Designing a nanobody against a GIY-YIG nuclease family protein

The surface this nanobody covers combines strands, helices and loops, with a hydrophobic patch bordered by charged side chains. It belongs to a GIY-YIG nuclease family protein from Roseivirga pacifica. All structures and binding outcomes here are computer predictions, not measurements.

Target: MFFVYVLVSKVDLSTYVGFTSDLEARLKRHNAGETKSLRSKIPLVIAYYEAYRTQEMAIAREQELKKNRSAKERLFNRIFPNGPFV

Starting nanobody: QVQLVESGGGLVQAGGSLRLSCAASGYTVSDRFHGWFRQAPGKEREGVAAMYGYGGYTLYADSVKGRFTISRDKGKNTVYLQMDSLKPEDTATYYCAAGGEDDPGGNYKQWGQGTQVTVSS

Computed backbone of the complex, before any changes:
């Protein structure tokens, strides 16, 4: 299985979209500082993931979430609570 | 050209409430994500609450969840932080921040000057 995941930074509450075949190993590498762009945002936690049977499917979904603002916003509206007075 | 101006800070007793305002200009508040941050003397700046996108979905730090509420008013182009059940540990300078036009959740690009909140016991 190949996973597309969303991380949230405990430091600044920003989000990051990625893909991996091993969620636990990938999260550990992020929190060890191996992703330069995320070093200032550690610790990171997994807020959401989706599983795909092929790497190609996971890559296509990751690219959609990174490149298509509407797709990302639709996902984030489902997985993060809205304020009561929007 | 983008500006963020905070207001609403002050001195309040523990258990009290304050509402911080962040007036935005140069863009529409629903077009970017926003965060509230705080920094106490001798401590690193930390994220407190964030709000993102047209749907206005929200994230909170565990230390303020259930006590603080981020919101916005599109008509006034303003982002708010309602702070209830305040504790002395909430004493800090509070900053409003906004993401960039093309960065819908990654990095904060604009910052206000900050407003002081002091919670006395």
């Amino acid at each position: 299985m190949f996973f597309v995941y969303v991380l949230v930074s405990k430091v600044d509450l920003s989000t990051y979209v990625g893909f991996t075949s091993d969620l636990e190993a990938r999260l550990k590498r992020h929190n060890a500082g191996e992703t330069k762009s995320l070093r200032s945002k550690i610790p990171l936690v997994i807020a959401y993931y989706e599983a795909y049977r092929t790497q190609e499917m996971a890559i296509a979904r990751e690219q959609e979430l990174k490149k298509n603002r509407s797709a990302k916003e639709r996902l984030f509206n489902r997985i993060f609570p809205n304020g009561p007075f929007v | 050209q983008v500006q963020l101006v905070e207001s609403g800070g002050g001195l309040v007793q523990a258990g009290g409430s304050l509402r911080l305002s962040c007036a935005a200009s140069g863009y529409t508040v629903s077009d970017r994500f926003h965060g509230w941050f705080r920094q106490a003397p001798g401590k690193e700046r930390e994220g407190v609450a964030a709000m993102y996108g047209y749907g206005g979905y929200t994230l909170y730090a565990d230390s303020v969840k259930g006590r603080f509420t981020i919101s916005r008013d599109k008509g006034k182009n303003t982002v708010y932080l309602q702070m209830d059940s305040l504790k002395p540990e909430d004493t800090a300078t509070y900053y409003c921040a906004a993401g960039g036009e093309d960065d819908p959740g990654g990095n904060y690009k604009q910052w206000g000057q900050g407003t002081q909140v002091t919670v006395s016991s």

Numbering runs sequentially along each chain, without an antibody scheme. Each design modifies the running best, initially the starting nanobody.

Problem: How does Y57L, in the binder's CDR2 loop, fare?

Solution: Predicted binding is weaker. Binder Tyr57 lies against target Phe76, Asn77 and Phe80, and with leucine no reliable pose emerges. This aromatic patch probably suits a broad ring.

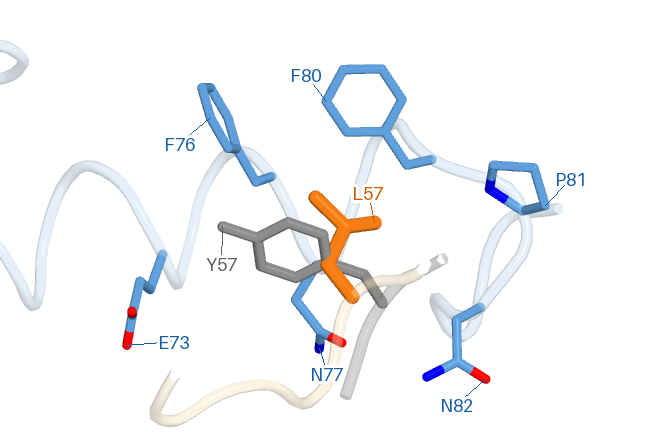
Y57L, with the old side chain gray, the new one orange, and target residues including Phe76 and Phe80 blue. Dashes in these pictures mark polar contacts in a single prediction; the text goes by what most predictions agree on, which may be fewer bonds.

Problem: What does G55Q do in CDR2?

Solution: The prediction hardly moves, and the swap is dropped. Glycine grazes target Asn77 and Asn82, while glutamine only brushes Glu73 and Asn77.

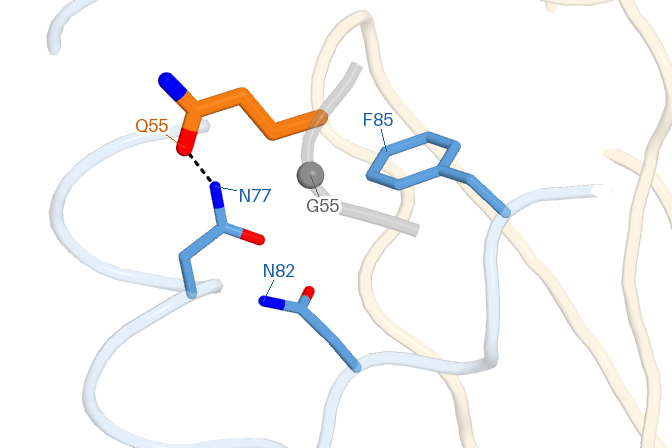
G55Q with target Asn77, Asn82 and Phe85.

Problem: How does Y52Q+Y54R, also in CDR2, compare?

Solution: It comes out ahead in the prediction and becomes the running best. Neither tyrosine engaged the target firmly. Binder Gln52 now skims target Glu73, while Arg54 rests against that glutamate and target Arg69. Attraction to the acid may outweigh repulsion between the arginines, though neither swap is tested alone.

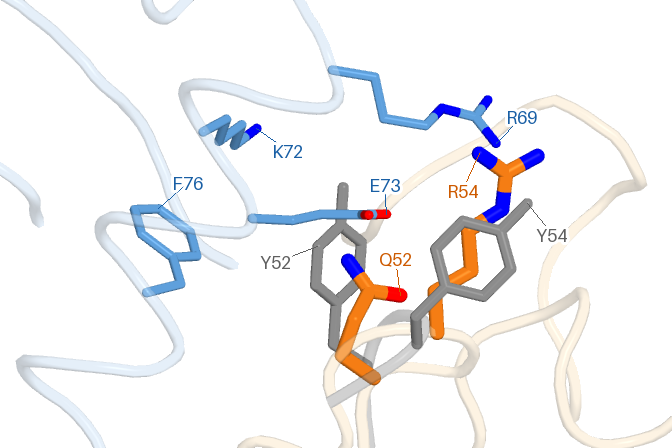
Y52Q+Y54R with target Arg69, Lys72, Glu73 and Phe76.

Problem: What follows from L59Y in CDR2?

Solution: This is expected to be a far weaker binder. Its Leu59 nestled against target Leu13 and Phe80, and the tyrosine version cannot be placed confidently. The ring may be too bulky here.

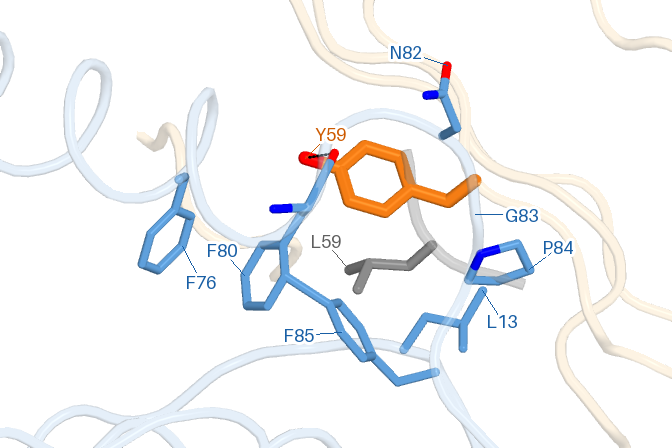
L59Y with target Leu13, Phe76 and Phe80.

Problem: And L59I?

Solution: Predicted binding is about the same, so leucine stays. Isoleucine keeps target Leu13 and Phe80 and reaches Val8, suggesting that either aliphatic shape fits.

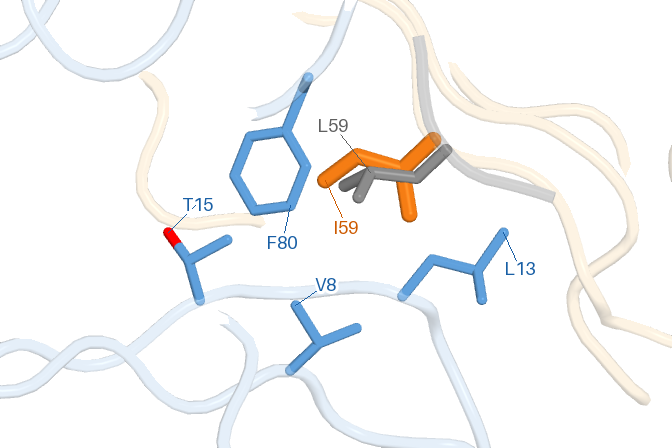
L59I with target Val8, Leu13 and Phe80.

Problem: What does A50V do in CDR2?

Solution: It is computed to be neutral and is not kept. Valine meets target Leu13 as alanine does, while binder Tyr108 loses its hydrogen bond to target Asp12.

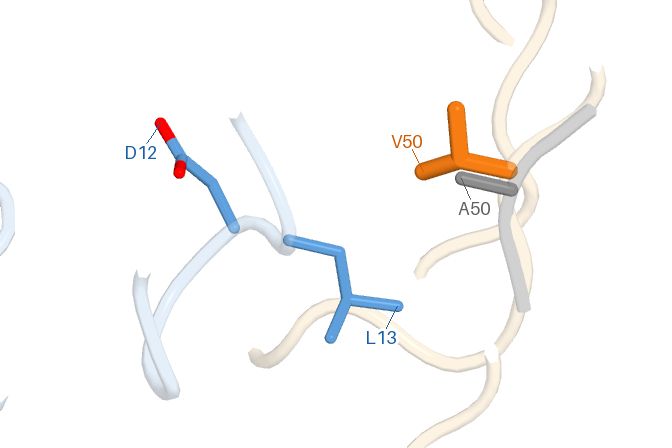
A50V with target Asp12 and Leu13.

Problem: How does Y108T, in CDR3, fare?

Solution: It comes out behind in the prediction, with an uncertain pose. Binder Tyr108 hydrogen-bonds to the backbone of target Asp12, which threonine may be too short to reach.

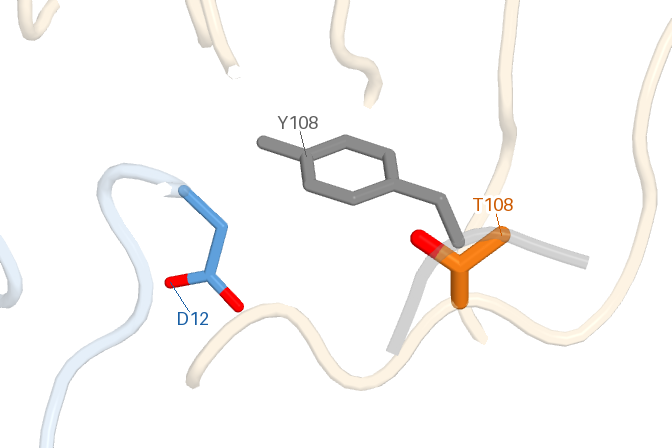
Y108T with target Asp12.

Problem: What about Q52L+G56L in CDR2?

Solution: The pair is computed to be strongly unfavorable. Binder Gln52 sat lightly by target Glu73, and binder Gly56 by target Asn77, Asn82, Gly83 and Phe85. The leucines yield no dependable pose. Crowding or lost polarity could be responsible, but the swaps cannot be separated.

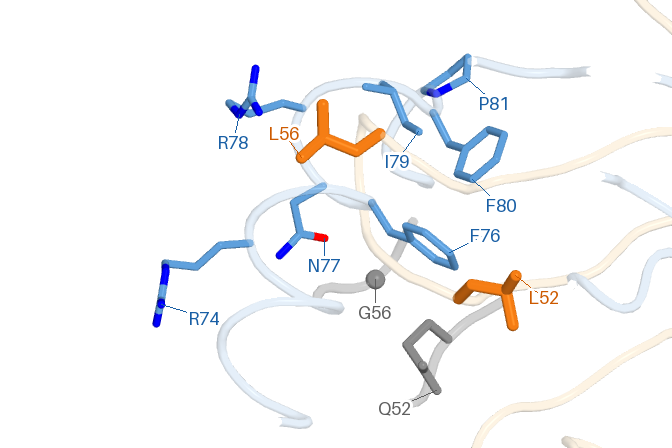
Q52L+G56L laid onto the earlier pose, with target Phe76, Asn77 and Phe80.

Problem: How does M51R+G106I, spanning CDR2 and CDR3, compare?

Solution: Predicted binding is weaker. Binder Met51 grazed target Pro84, and binder Gly106 skirted target Asp12, Ser14 and Lys41. With the new pose unresolved, either added charge or added bulk might be the cause.

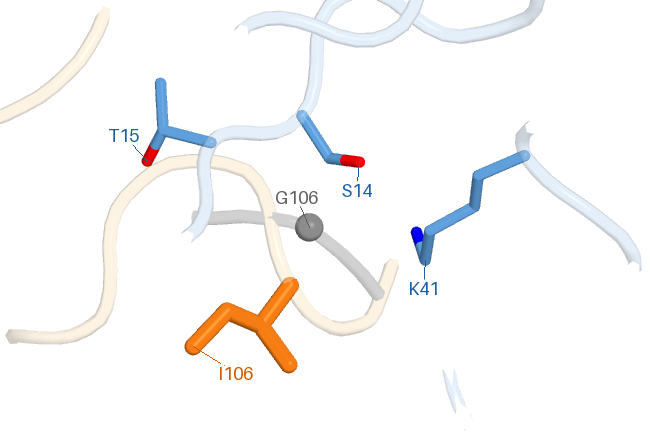
G106I with target Ser14, Thr15 and Lys41.

Problem: What does R32Y+G100D do, in CDR1 and CDR3?

Solution: It draws level in the prediction and is set aside. Neither position holds a steady target contact before or after, although contacts shift elsewhere.

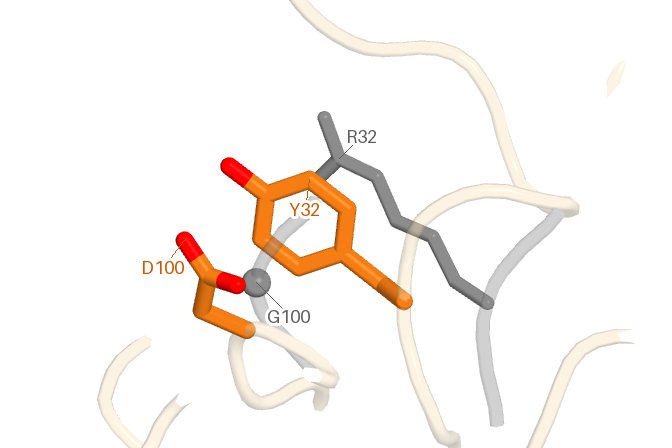
R32Y+G100D, with no target residue close enough to draw.

Problem: What follows from G55E+Y57K in CDR2?

Solution: A much weaker binder is expected, and no trustworthy pose emerges. Binder Gly55 made only glancing contacts, whereas Tyr57 covered target Phe76 and Phe80. Losing the ring is a plausible cause, as with Y57L, but the glutamate may contribute.

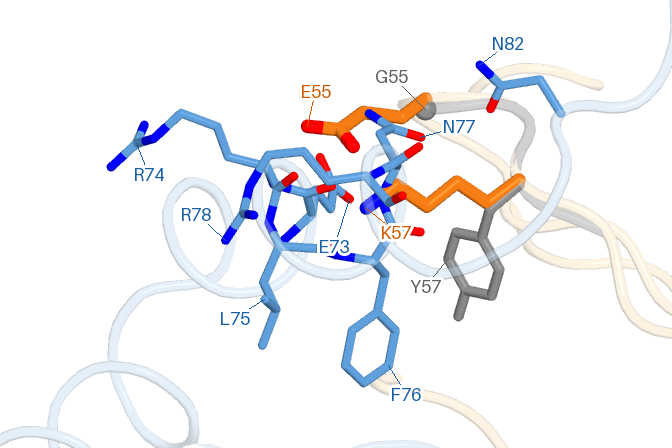
G55E+Y57K laid onto the earlier pose, with target Glu73, Phe76 and Asn77.

Problem: How does E101D, in CDR3, fare?

Solution: Predicted binding is far stronger, making this the running best. Binder Glu101 brushed target Arg69, and the shorter aspartate has no steady partner, so the effect seems indirect. The loop may settle differently, since binder Asp103 gains a salt bridge to target Lys72. Elsewhere, binder Tyr57 regains target Asn77, while binder Tyr108 loses its bond to target Asp12.

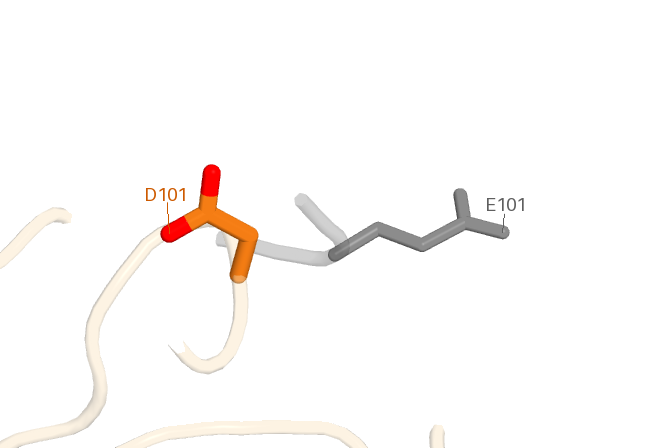
E101D, with no target residue near enough to show.

Problem: What about A50M+L59I in CDR2?

Solution: The pair is computed to be favorable and joins the running best. Binder Met50 keeps alanine's contact with target Leu13, and binder Ile59 adds that leucine to target Val8 and Phe80. Together they may fill the hydrophobic patch better. L59I was neutral earlier, but A50M is never tested alone.

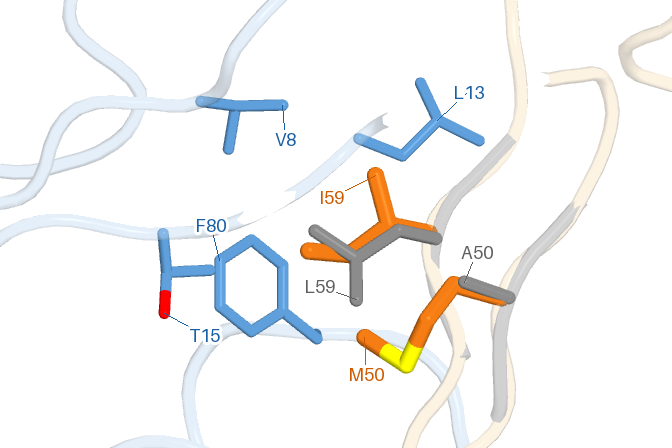
A50M+L59I with target Val8, Leu13 and Phe80.

Problem: How does G106P+Y108W, in CDR3, compare?

Solution: It falls far behind in the prediction. Binder Gly106 and Tyr108 lightly touched target Lys41 and Asp12, respectively, and the variant has no clear placement. Such faint contacts do not explain the loss; altered loop shape might.

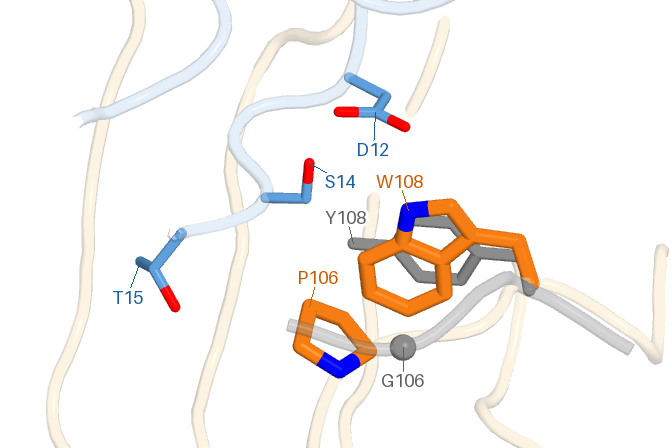
G106P+Y108W laid onto the earlier pose, with target Asp12, Ser14 and Thr15.

Problem: What does P104E do in CDR3?

Solution: Predicted binding is much weaker. Glutamate forms salt bridges with target Arg69 and Lys72, but proline's backbone hydrogen bond to target Thr15 disappears, as do CDR2 contacts with target Glu73 and Phe85. The new charge pairs apparently cannot repay those losses.

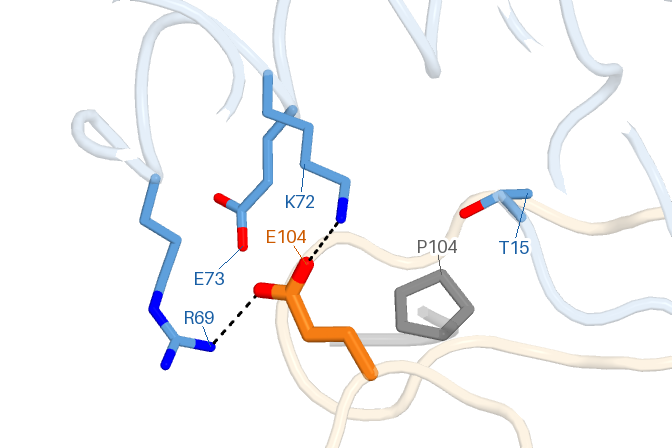
P104E with target Thr15, Arg69 and Lys72.

Problem: What follows from G56S in CDR2?

Solution: It is computed to be unfavorable. Serine keeps the backbone hydrogen bond to target Gly83 and adds contact with Phe85, yet binder Arg54 and Gly55 lose contacts with target Glu73. Even a small side chain may displace this turn.

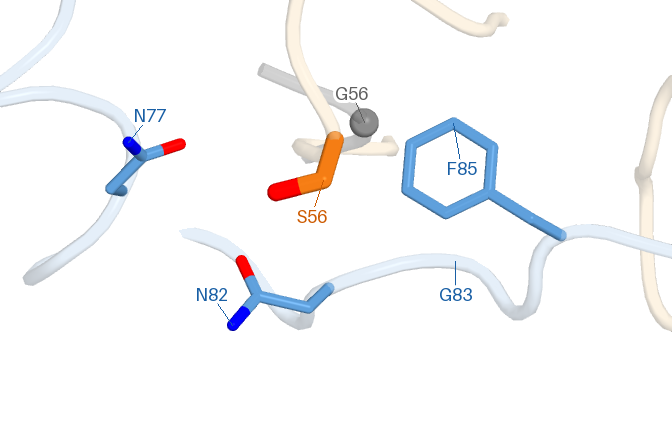
G56S with target Asn77, Gly83 and Phe85.

Problem: How does G106P fare alone?

Solution: This is expected to be a far weaker binder, so proline needs no help from Y108W to cause a loss. Glycine's light touch on target Lys41 gives way to an undetermined pose, perhaps because proline restricts the backbone in this sequence.

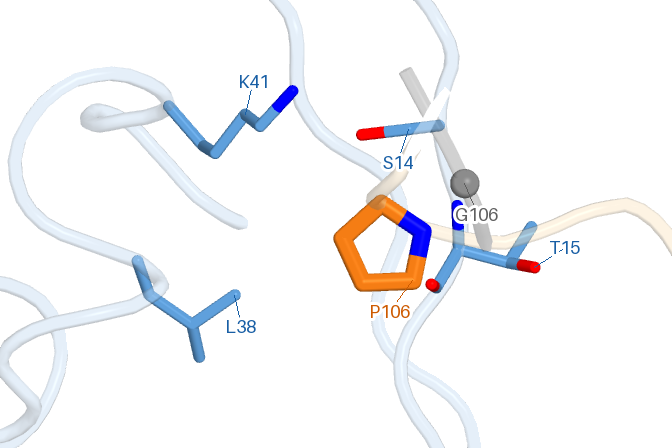
G106P with target Ser14, Thr15 and Lys41.

Problem: What about P104H?

Solution: It comes out far behind in the prediction. Histidine hydrogen-bonds to target Arg69 and leans on it, but the backbone bond to target Thr15 goes, along with bonds from binder Gln52 and Gly55 to target Glu73. As with P104E, the loop may need proline's rigidity.

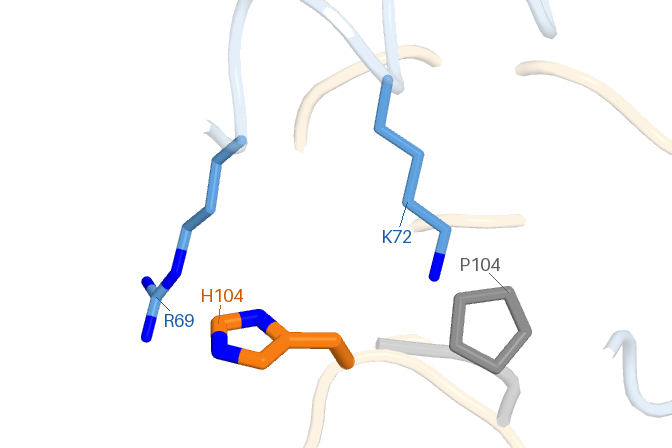
P104H, with the old binder laid onto the new pose, beside target Arg69 and Lys72.

Problem: How does R32Y+G106P compare?

Solution: Predicted binding is about unchanged, and the running best stands. Binder Pro106 rests on target Ser14, and binder Asp101 and Asp102 engage target Lys72, while some CDR2 packing is lost. R32Y appears to offset proline's penalty, but binder Tyr32 has no steady target contact to explain how.

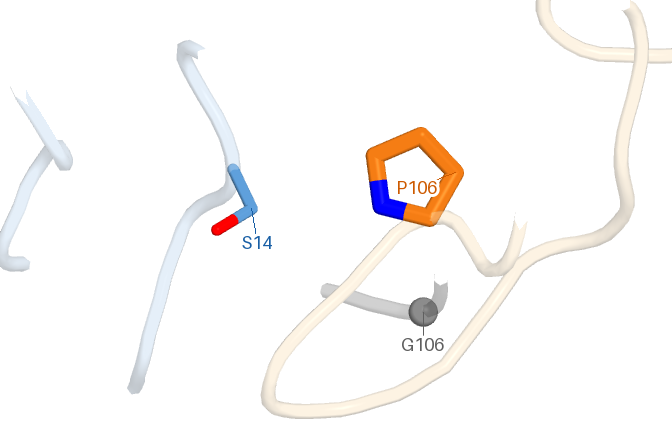
G106P with target Ser14.

The best design overall carries A50M+Y52Q+Y54R+L59I+E101D. Its interface is confidently modelled, and its predicted binding is far stronger than the starting nanobody's.

Final nanobody: QVQLVESGGGLVQAGGSLRLSCAASGYTVSDRFHGWFRQAPGKEREGVAMMQGRGGYTIYADSVKGRFTISRDKGKNTVYLQMDSLKPEDTATYYCAAGGDDDPGGNYKQWGQGTQVTVSS

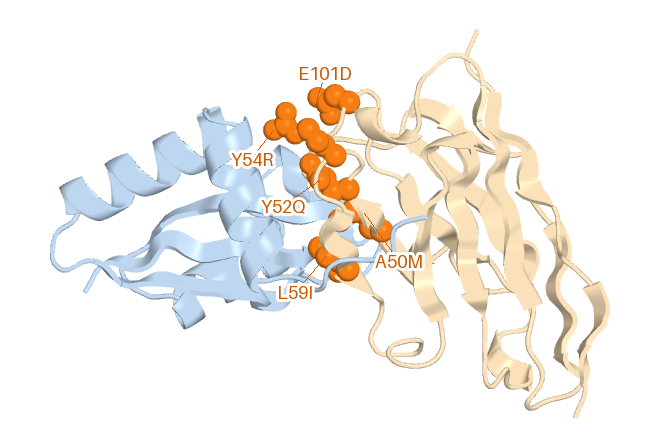
The final complex, with the target pale blue, the binder pale orange and changed side chains as orange spheres.

The predictions favor a binder whose CDR2 covers the hydrophobic patch: an aromatic Tyr57 on target Phe76 and Phe80, leucine or isoleucine at 59, and a nonpolar side chain at 50 against target Leu13. Alongside, polar Gln52 and positive Arg54 pair with target Glu73, and binder Gly56 and Thr58 hydrogen-bond to the target's backbone. The framework contributes too, with Phe37 on target Asp12 and Asp62 bridging to target Lys10.

In CDR3, they favor the short acid Asp101, Asp103 facing target Lys72, Pro104 against target Thr15, and tyrosine at 108. They disfavor removing the ring at binder position 57, adding one at 59, or giving 56 a side chain. Glycine is the safer choice at 106, where proline's effect depends on context, and new side-chain bonds at 104 are not predicted to make up for lost backbone pairing.